Client: The target is a nuclear transport factor 2 family protein from Actinomycetes: MEIASQEVIRVASDWIMAGHARNGPLLASLSEELDPLSVFTFASASNSNLTLQELLGHLTDVIPCPVTESKPSGFQEGDLAWVVDNPNVDIPAAGKTSIRITVVLHRSGGEWRVVHGHLSEGVDHAEANLA

The starting design is a 90-residue minibinder: MTDEEKVAKAPKMADIKNPDEVFEAFEIFYSLKDNEDAQRKFLKGIPRRAFSVIRRQLKNLSPERLEEIKSDPELDEYFKIFVNYFQFAV

Co-folded model of the target and the binder:
Amino acid sequence: MEIASQEVIRVASDWIMAGHARNGPLLASLSEELDPLSVFTFASASNSNLTLQELLGHLTDVIPCPVTESKPSGFQEGDLAWVVDNPNVDIPAAGKTSIRITVVLHRSGGEWRVVHGHLSEGVDHAEANLA
Amino acid sequence: MTDEEKVAKAPKMADIKNPDEVFEAFEIFYSLKDNEDAQRKFLKGIPRRAFSVIRRQLKNLSPERLEEIKSDPELDEYFKIFVNYFQFAV
Repeated sequence: MEIASQEVIRVASDWIMAGHARNGPLLASLSEELDPLSVFTFASASNSNLTLQELLGHLTDVIPCPVTESKPSGFQEGDLAWVVDNPNVDIPAAGKTSIRITVVLHRSGGEWRVVHGHLSEGVDHAEANLA
Repeated sequence: MTDEEKVAKAPKMADIKNPDEVFEAFEIFYSLKDNEDAQRKFLKGIPRRAFSVIRRQLKNLSPERLEEIKSDPELDEYFKIFVNYFQFAV
């Protein structure tokens, strides 16, 4: 297991930035297309994971949220990698919000692309247990 | 209703069951547009468990409601901001 290369980090960072800039074409170019060997998923607050197509459609309905304090880091093993980041995003009306994001990447044909993203906003442990 | 009373309604958004109730939530949000702190607190006070229902009921708004929103540029702007908040974490 190795520290993620600068190329892996760049692809993950560009993917994160494209998503929050709501740049669907760029996000799609950095994501692995659906094929028999690769199935893209995106996990967030919804009850089910999104396909790439569903995520791209969602981007047309949302407002750009500037990202700050991005410091992505990760690891790789062969043709798989993962990158984590804990940036702030500036959500209109809600303000700056700290998020946790994990991006899983796969190398195919010499190119790294995202196959899975997981975005979560943290909650205090005490608040999570009051349901 | 005072801004503090409006913010205190945020936890009750977990009880939204229909499009009229989600539109009322939007009206509360919009009515806070001149008090950024209260508006932020209202959004942050809405339980995460309510987000899927809120998104669903926003999609079920009547054509008449959607036309009312679109006919007023400021109302339309705040509606997009409101909708975006519940779809941000997607």

How does it sit?

Consultant: All structures and outcomes here are computed predictions, not measurements. Binder residues Phe29, Arg40, Leu43, Lys44, Ile81 and Tyr85 gather around the target's Pro92, Ala93 and Ala94. Binder Arg48 forms a salt bridge with target Glu121. From the binder's sixth helix, Asn84 meets target Ile63, and Gln87 rests against target His58 and Val62.

Client: Is the binder with p.Gln39Tyr, p.Arg55Phe, p.Lys80Tyr and p.Val90Thr stronger or weaker than the start?

Consultant: Far weaker, by prediction. All four original residues only graze the target, yet the variant has no reliable placement. Three new aromatic rings may crowd the interface's rim, but no single edit can be blamed.

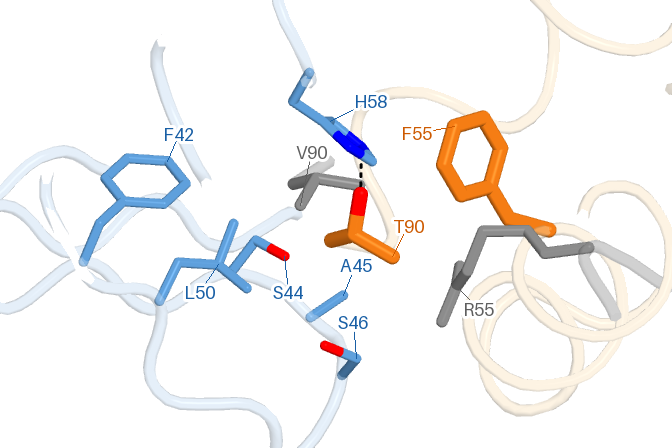
Edits p.Val90Thr and p.Arg55Phe, with old side chains gray and new ones orange, near target Phe42, Ser46 and His58 in blue. In every panel, a dashed line is a polar contact in that particular model; the text counts only contacts that most of the models share.

Client: How would you classify binding with p.Lys44Trp, p.Asn84Ile, p.Gln87Met and p.Val90Met?

Consultant: Sharply decreased, in the prediction. No convincing pose emerges. Binder Lys44 and Asn84 hydrogen-bond to target Thr97 and the Ile63 backbone, respectively; replacing them with hydrophobic residues may contribute.

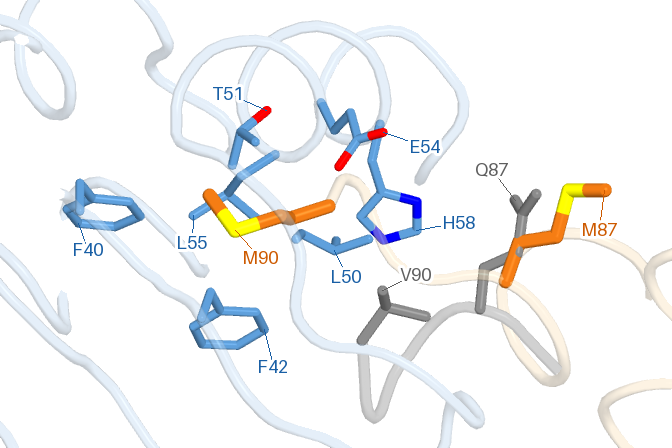
Edits p.Val90Met and p.Gln87Met, overlaid on the earlier pose, near target Phe42, Leu55 and His58.

Client: Does p.Lys44Arg damage binding?

Consultant: It doesn't; predicted binding is about stable. On the third helix, arginine trades lysine's contacts for hydrogen bonds to the target backbone at Ala94 and Lys96. One long, positive donor apparently substitutes for another. The start remains the current lead.

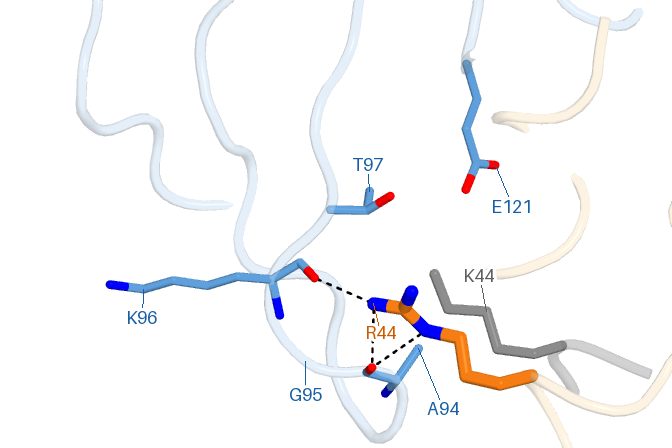
Edit p.Lys44Arg beside target Ala94, Lys96 and Thr97.

Client: Does p.Asn84Thr compromise binding relative to the current lead?

Consultant: Yes, it is predicted to. Threonine keeps the bond to target Ile63's backbone and adds packing against Val62, while binder Lys44 switches its bond from target Thr97 to the Ala94 backbone. These contacts don't clearly explain the loss.

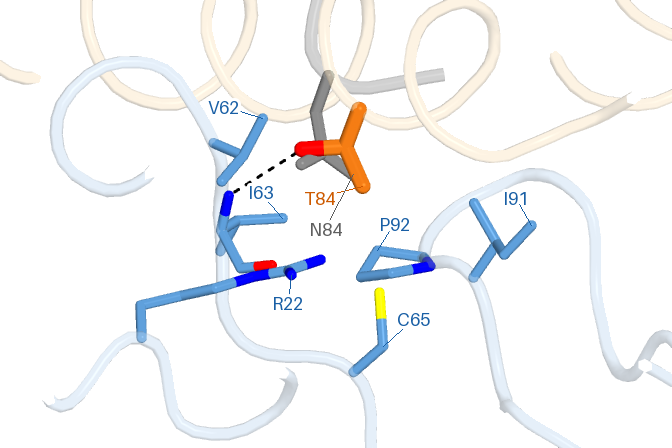
Edit p.Asn84Thr beside target Arg22, Val62 and Ile63.

Client: Does p.Leu43Ala make a stronger binder or a weaker one?

Consultant: A much weaker one, as modelled. Leucine, on the third helix, covers target Ala93 and Ala94, and with alanine the binder finds no dependable pose. Such small target side chains probably need a larger hydrophobic partner to reach them.

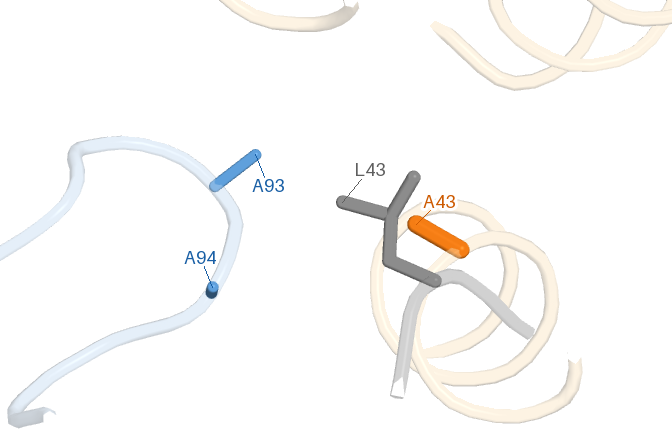
Edit p.Leu43Ala opposite target Ala93 and Ala94.

Client: Is binding increased, decreased or unchanged with p.Gln39Ile, p.Leu43Met, p.Asn84Met and p.Tyr85Leu?

Consultant: Predicted binding is greatly decreased. The pose becomes uncertain. This trial reshapes two binder residues lying against target Ala94, Leu43 and Tyr85, and removes the amide that bonds to target Ile63; the effects can't be separated.

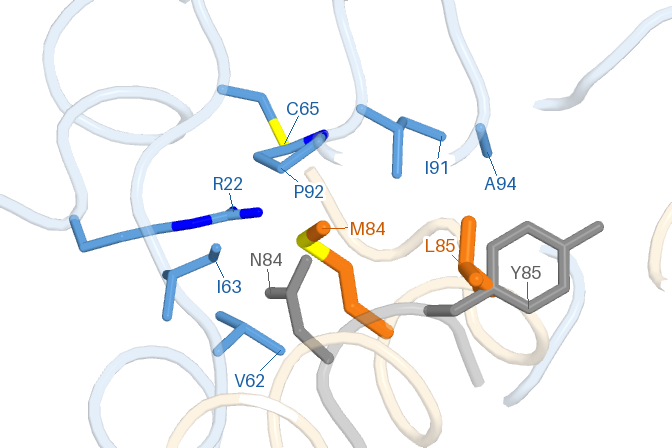
Edits p.Asn84Met and p.Tyr85Leu near target Ile63, Pro92 and Ala94.

Client: Do p.Phe29Leu, p.Lys44Tyr, p.Ile81Phe and p.Phe88Gln together damage binding?

Consultant: They do; computed binding suffers badly. Binder Phe29, Lys44 and Ile81 ordinarily meet target Ala93, Ala94 and Pro92, respectively. Resizing them together might spoil that fit, though the edit at 88 could also matter, and there is no trustworthy pose to inspect.

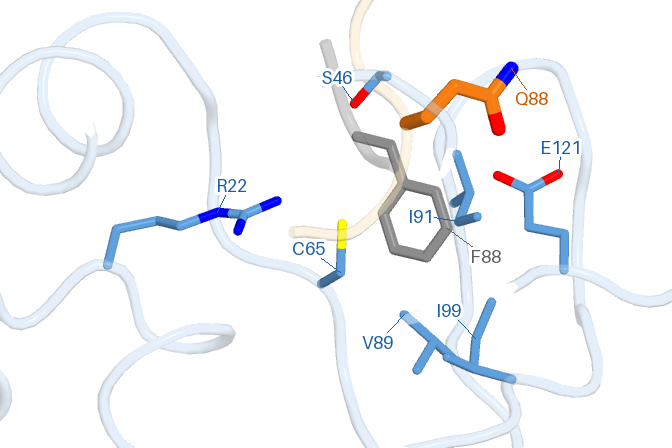
Edit p.Phe88Gln near target Arg22, Val89 and Ile91.

Client: Does p.Phe88Val alone compromise binding?

Consultant: Yes, severely, according to the prediction. Phe88, on the sixth helix, only brushes target Arg22, so its contacts don't explain why the variant lacks a settled pose. Valine's shorter reach or poorer helix propensity could be responsible.

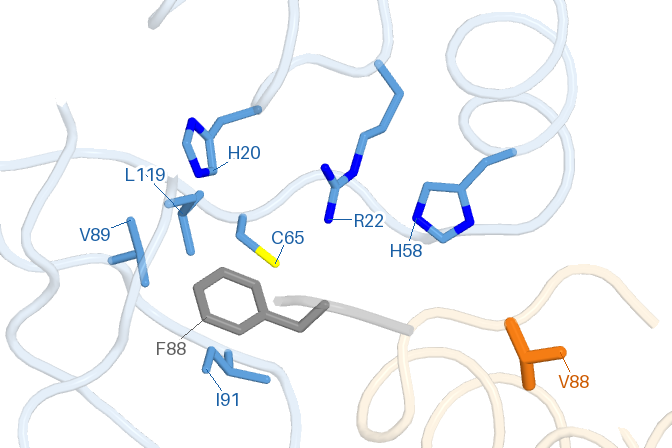
Edit p.Phe88Val, overlaid on the earlier pose, near target His20, Arg22 and Ile91.

Client: Which describes the p.Arg55His variant, stronger or weaker?

Consultant: Neither; it is expected to bind about equally. Histidine, on the fourth helix, settles against target Ser46, which arginine only skims. New hydrogen bonds elsewhere, to target Arg22 and His58, may offset lost contacts with Thr97 and Ile63. The edit isn't kept.

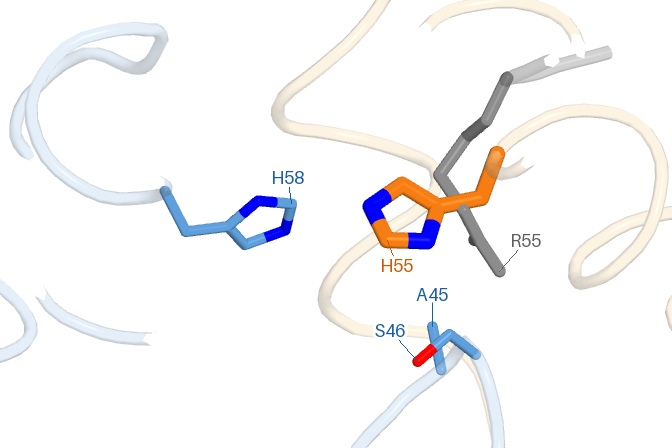
Edit p.Arg55His beside target Ala45, Ser46 and His58.

Client: How would you classify the effect of p.Tyr85Lys?

Consultant: Modelled binding is heavily decreased. The sixth helix loses a ring that lies against target Ala94, and no credible pose remains. A flexible, charged lysine is probably a poor cover for that nonpolar spot.

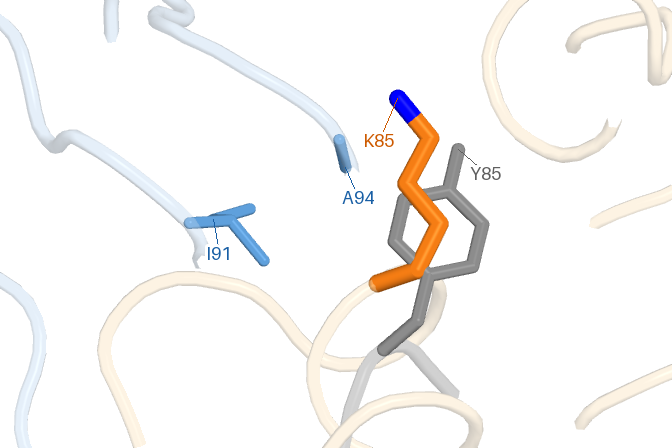
Edit p.Tyr85Lys beside target Ile91 and Ala94.

Client: Does p.Arg55Lys harm binding?

Consultant: It doesn't; predicted binding holds roughly steady. Lysine keeps the positive charge and bonds to the backbone of target Ser46, a loop position where water may be an equally good partner. The start is still the current lead.

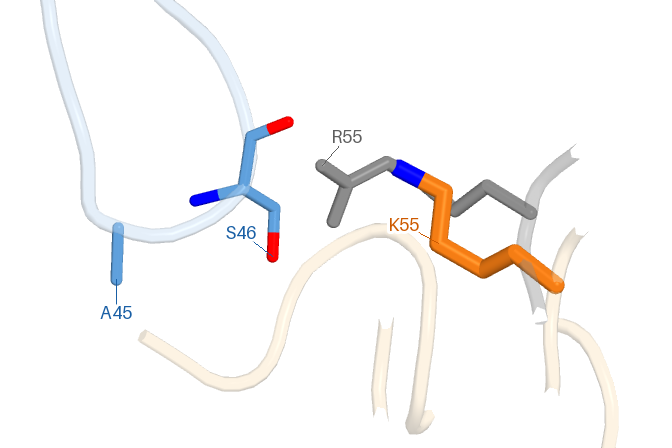
Edit p.Arg55Lys beside target Ala45 and Ser46.

Client: Do p.Lys44Arg, p.Gln87Ser, p.Phe88Tyr and p.Val90Ser compromise binding?

Consultant: No, they are a predicted improvement, and all four enter the current lead. Unlike phenylalanine, binder Tyr88 hydrogen-bonds to target His20 and nestles among Cys65, Val89, Ile91, Ile99 and Leu119. Tyrosine suits such a hydrophobic pocket with a polar partner for its hydroxyl.

Binder Arg44 bonds to target Ala94's backbone, Ser90 meets target Ala45, and Asn84 gains a bond to target Arg22, while Ser87 gives up glutamine's packing. Tyr88 is a plausible contributor, but only p.Lys44Arg has a trial of its own, where it makes little difference.

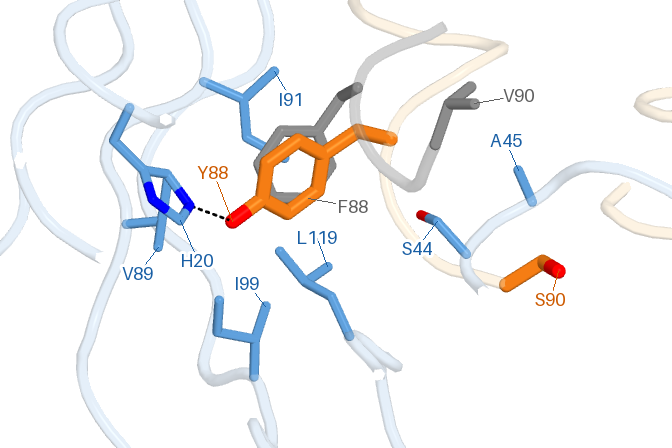
Edits p.Phe88Tyr and p.Val90Ser among target His20, Ala45, Val89, Ile91, Ile99 and Leu119.

Client: Is the p.Asn84Phe variant stronger or weaker than the current lead?

Consultant: Weaker, as computed. The ring touches target Val62, Cys65, Ile91 and Pro92 but forfeits the hydrogen bond to Arg22, and binder Ser90 leaves target Ala45. With threonine also faring worse, asparagine's particular shape and polarity seem to matter more than added packing.

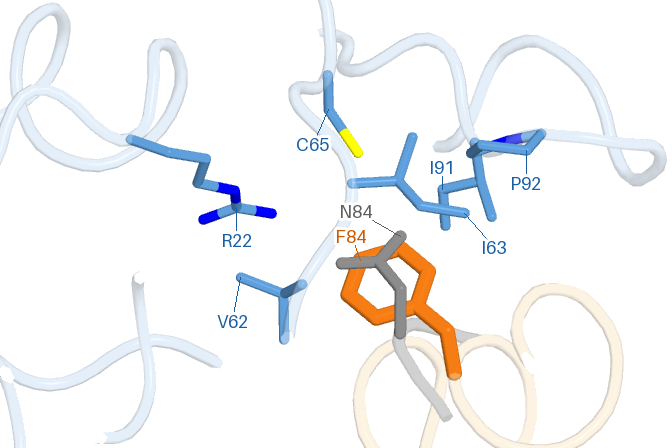
Edit p.Asn84Phe among target Arg22, Val62, Cys65 and Pro92.

Client: Does p.Lys80Tyr alone leave binding increased, decreased or unchanged?

Consultant: Greatly decreased, the prediction says. In the current lead, this sixth-helix lysine lies against target Asp61 and Ile63; tyrosine keeps only Ile63. Binder Asn84 also loses its bond to target Arg22, and Tyr88 its contact with target Ile99. Despite some new contacts elsewhere, removing a positive charge near Asp61 may unsettle the helix's seating.

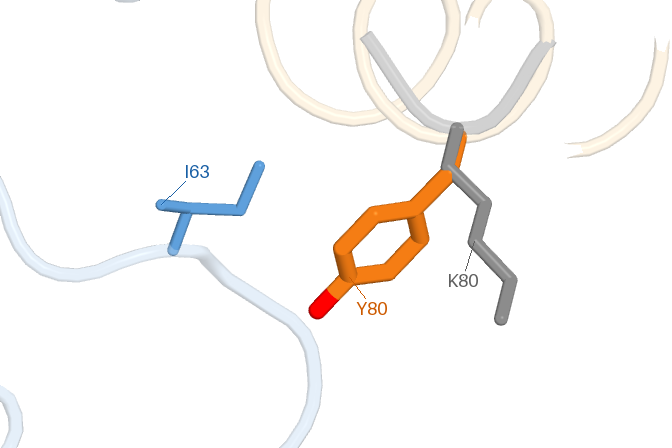
Edit p.Lys80Tyr beside target Ile63, with the old binder overlaid on the new pose.

Client: Do p.Arg40Ala, p.Arg44Phe, p.Phe86Tyr and p.Tyr88Ile damage binding?

Consultant: They do; expected binding falls steeply. The binder can't be placed with confidence. Isoleucine cannot make Tyr88's bond to target His20, and both arginines that meet target Ala94 are gone. Any of these losses could contribute.

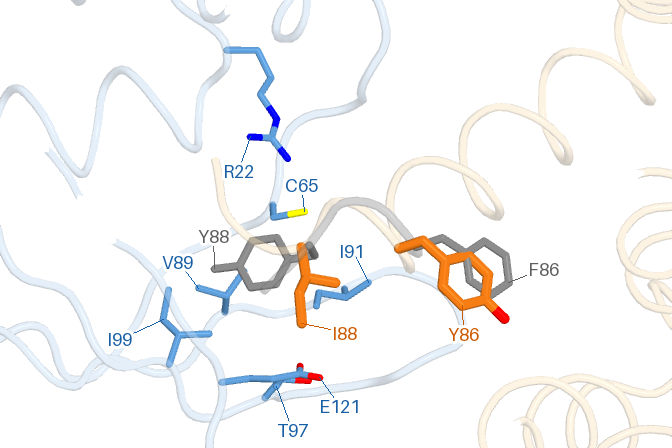
Edits p.Tyr88Ile and p.Phe86Tyr near target Val89, Ile91 and Ile99.

Client: Does p.Ser87Phe compromise binding?

Consultant: No, modelled binding improves, and the edit joins the current lead. Serine scarcely reaches target Ser44, Ala45 and His58, whereas phenylalanine rests against His58, probably offering its ring a broader surface. Binder Arg55 also gains packing with target Ser46, while Ser90 leaves target Ala45.

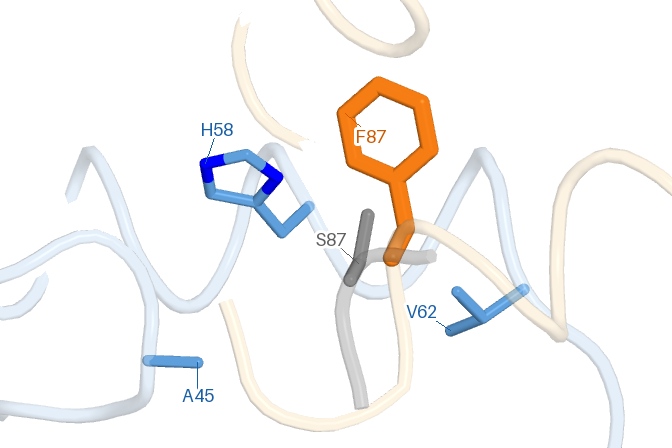
Edit p.Ser87Phe beside target Ala45, His58 and Val62.

Client: With p.Gln39Leu, p.Leu43Tyr, p.Arg48Asn and p.Ala89Thr, is the binder stronger or weaker?

Consultant: Far weaker, by prediction. No clear pose survives. Asparagine cannot replace Arg48's salt bridge to target Glu121, and tyrosine at 43 may crowd target Ala93 and Ala94. Binder Gln39 and Ala89 have little or no target contact, but their edits can't be excluded as causes.

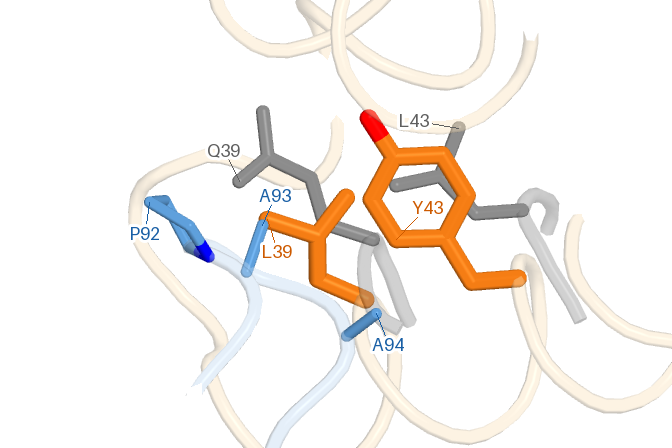
Edits p.Leu43Tyr and p.Gln39Leu near target Pro92, Ala93 and Ala94.

Client: Which design is best overall?

Consultant: The one carrying p.Lys44Arg, p.Gln87Phe, p.Phe88Tyr and p.Val90Ser relative to the start. Its predicted binding is far better than the start's, and its interface is modelled with confidence.

Its sequence is: MTDEEKVAKAPKMADIKNPDEVFEAFEIFYSLKDNEDAQRKFLRGIPRRAFSVIRRQLKNLSPERLEEIKSDPELDEYFKIFVNYFFYAS

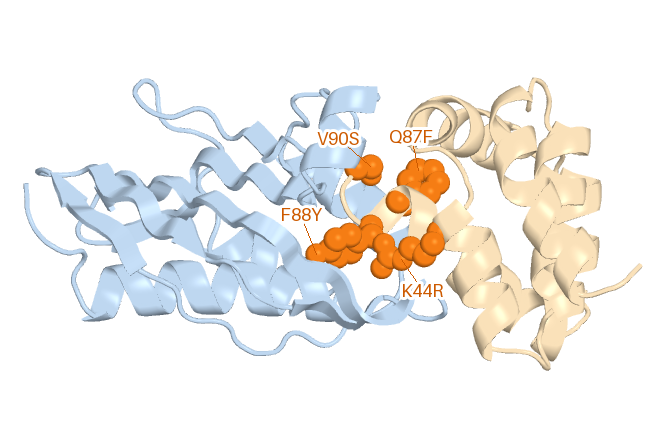
The whole final complex, target pale blue and binder pale orange, with side chains that differ from the start as orange spheres.

Client: So what does this target want from a binder?

Consultant: The predictions favor a close fit around target Pro92, Ala93 and Ala94, supplied by binder Phe29, Arg40, Leu43, Ile81 and Tyr85, with lysine or arginine at 44. In the final design, Arg44 and Arg48 both pair with target Glu121.

Along the binder's sixth helix, they favor lysine at 80 near target Asp61, asparagine at 84 bonding to target Arg22 and the Ile63 backbone, and phenylalanine at 87 against target His58. Tyrosine at 88 fills the hydrophobic pocket beside target His20, though its benefit, like that of serine at 90, is seen only in combination. Position 55 tolerates arginine, histidine or lysine.

They argue against shrinking binder Leu43 or the ring at 88, putting lysine at 85 or tyrosine at 80, and trading Asn84 for extra hydrophobic contact.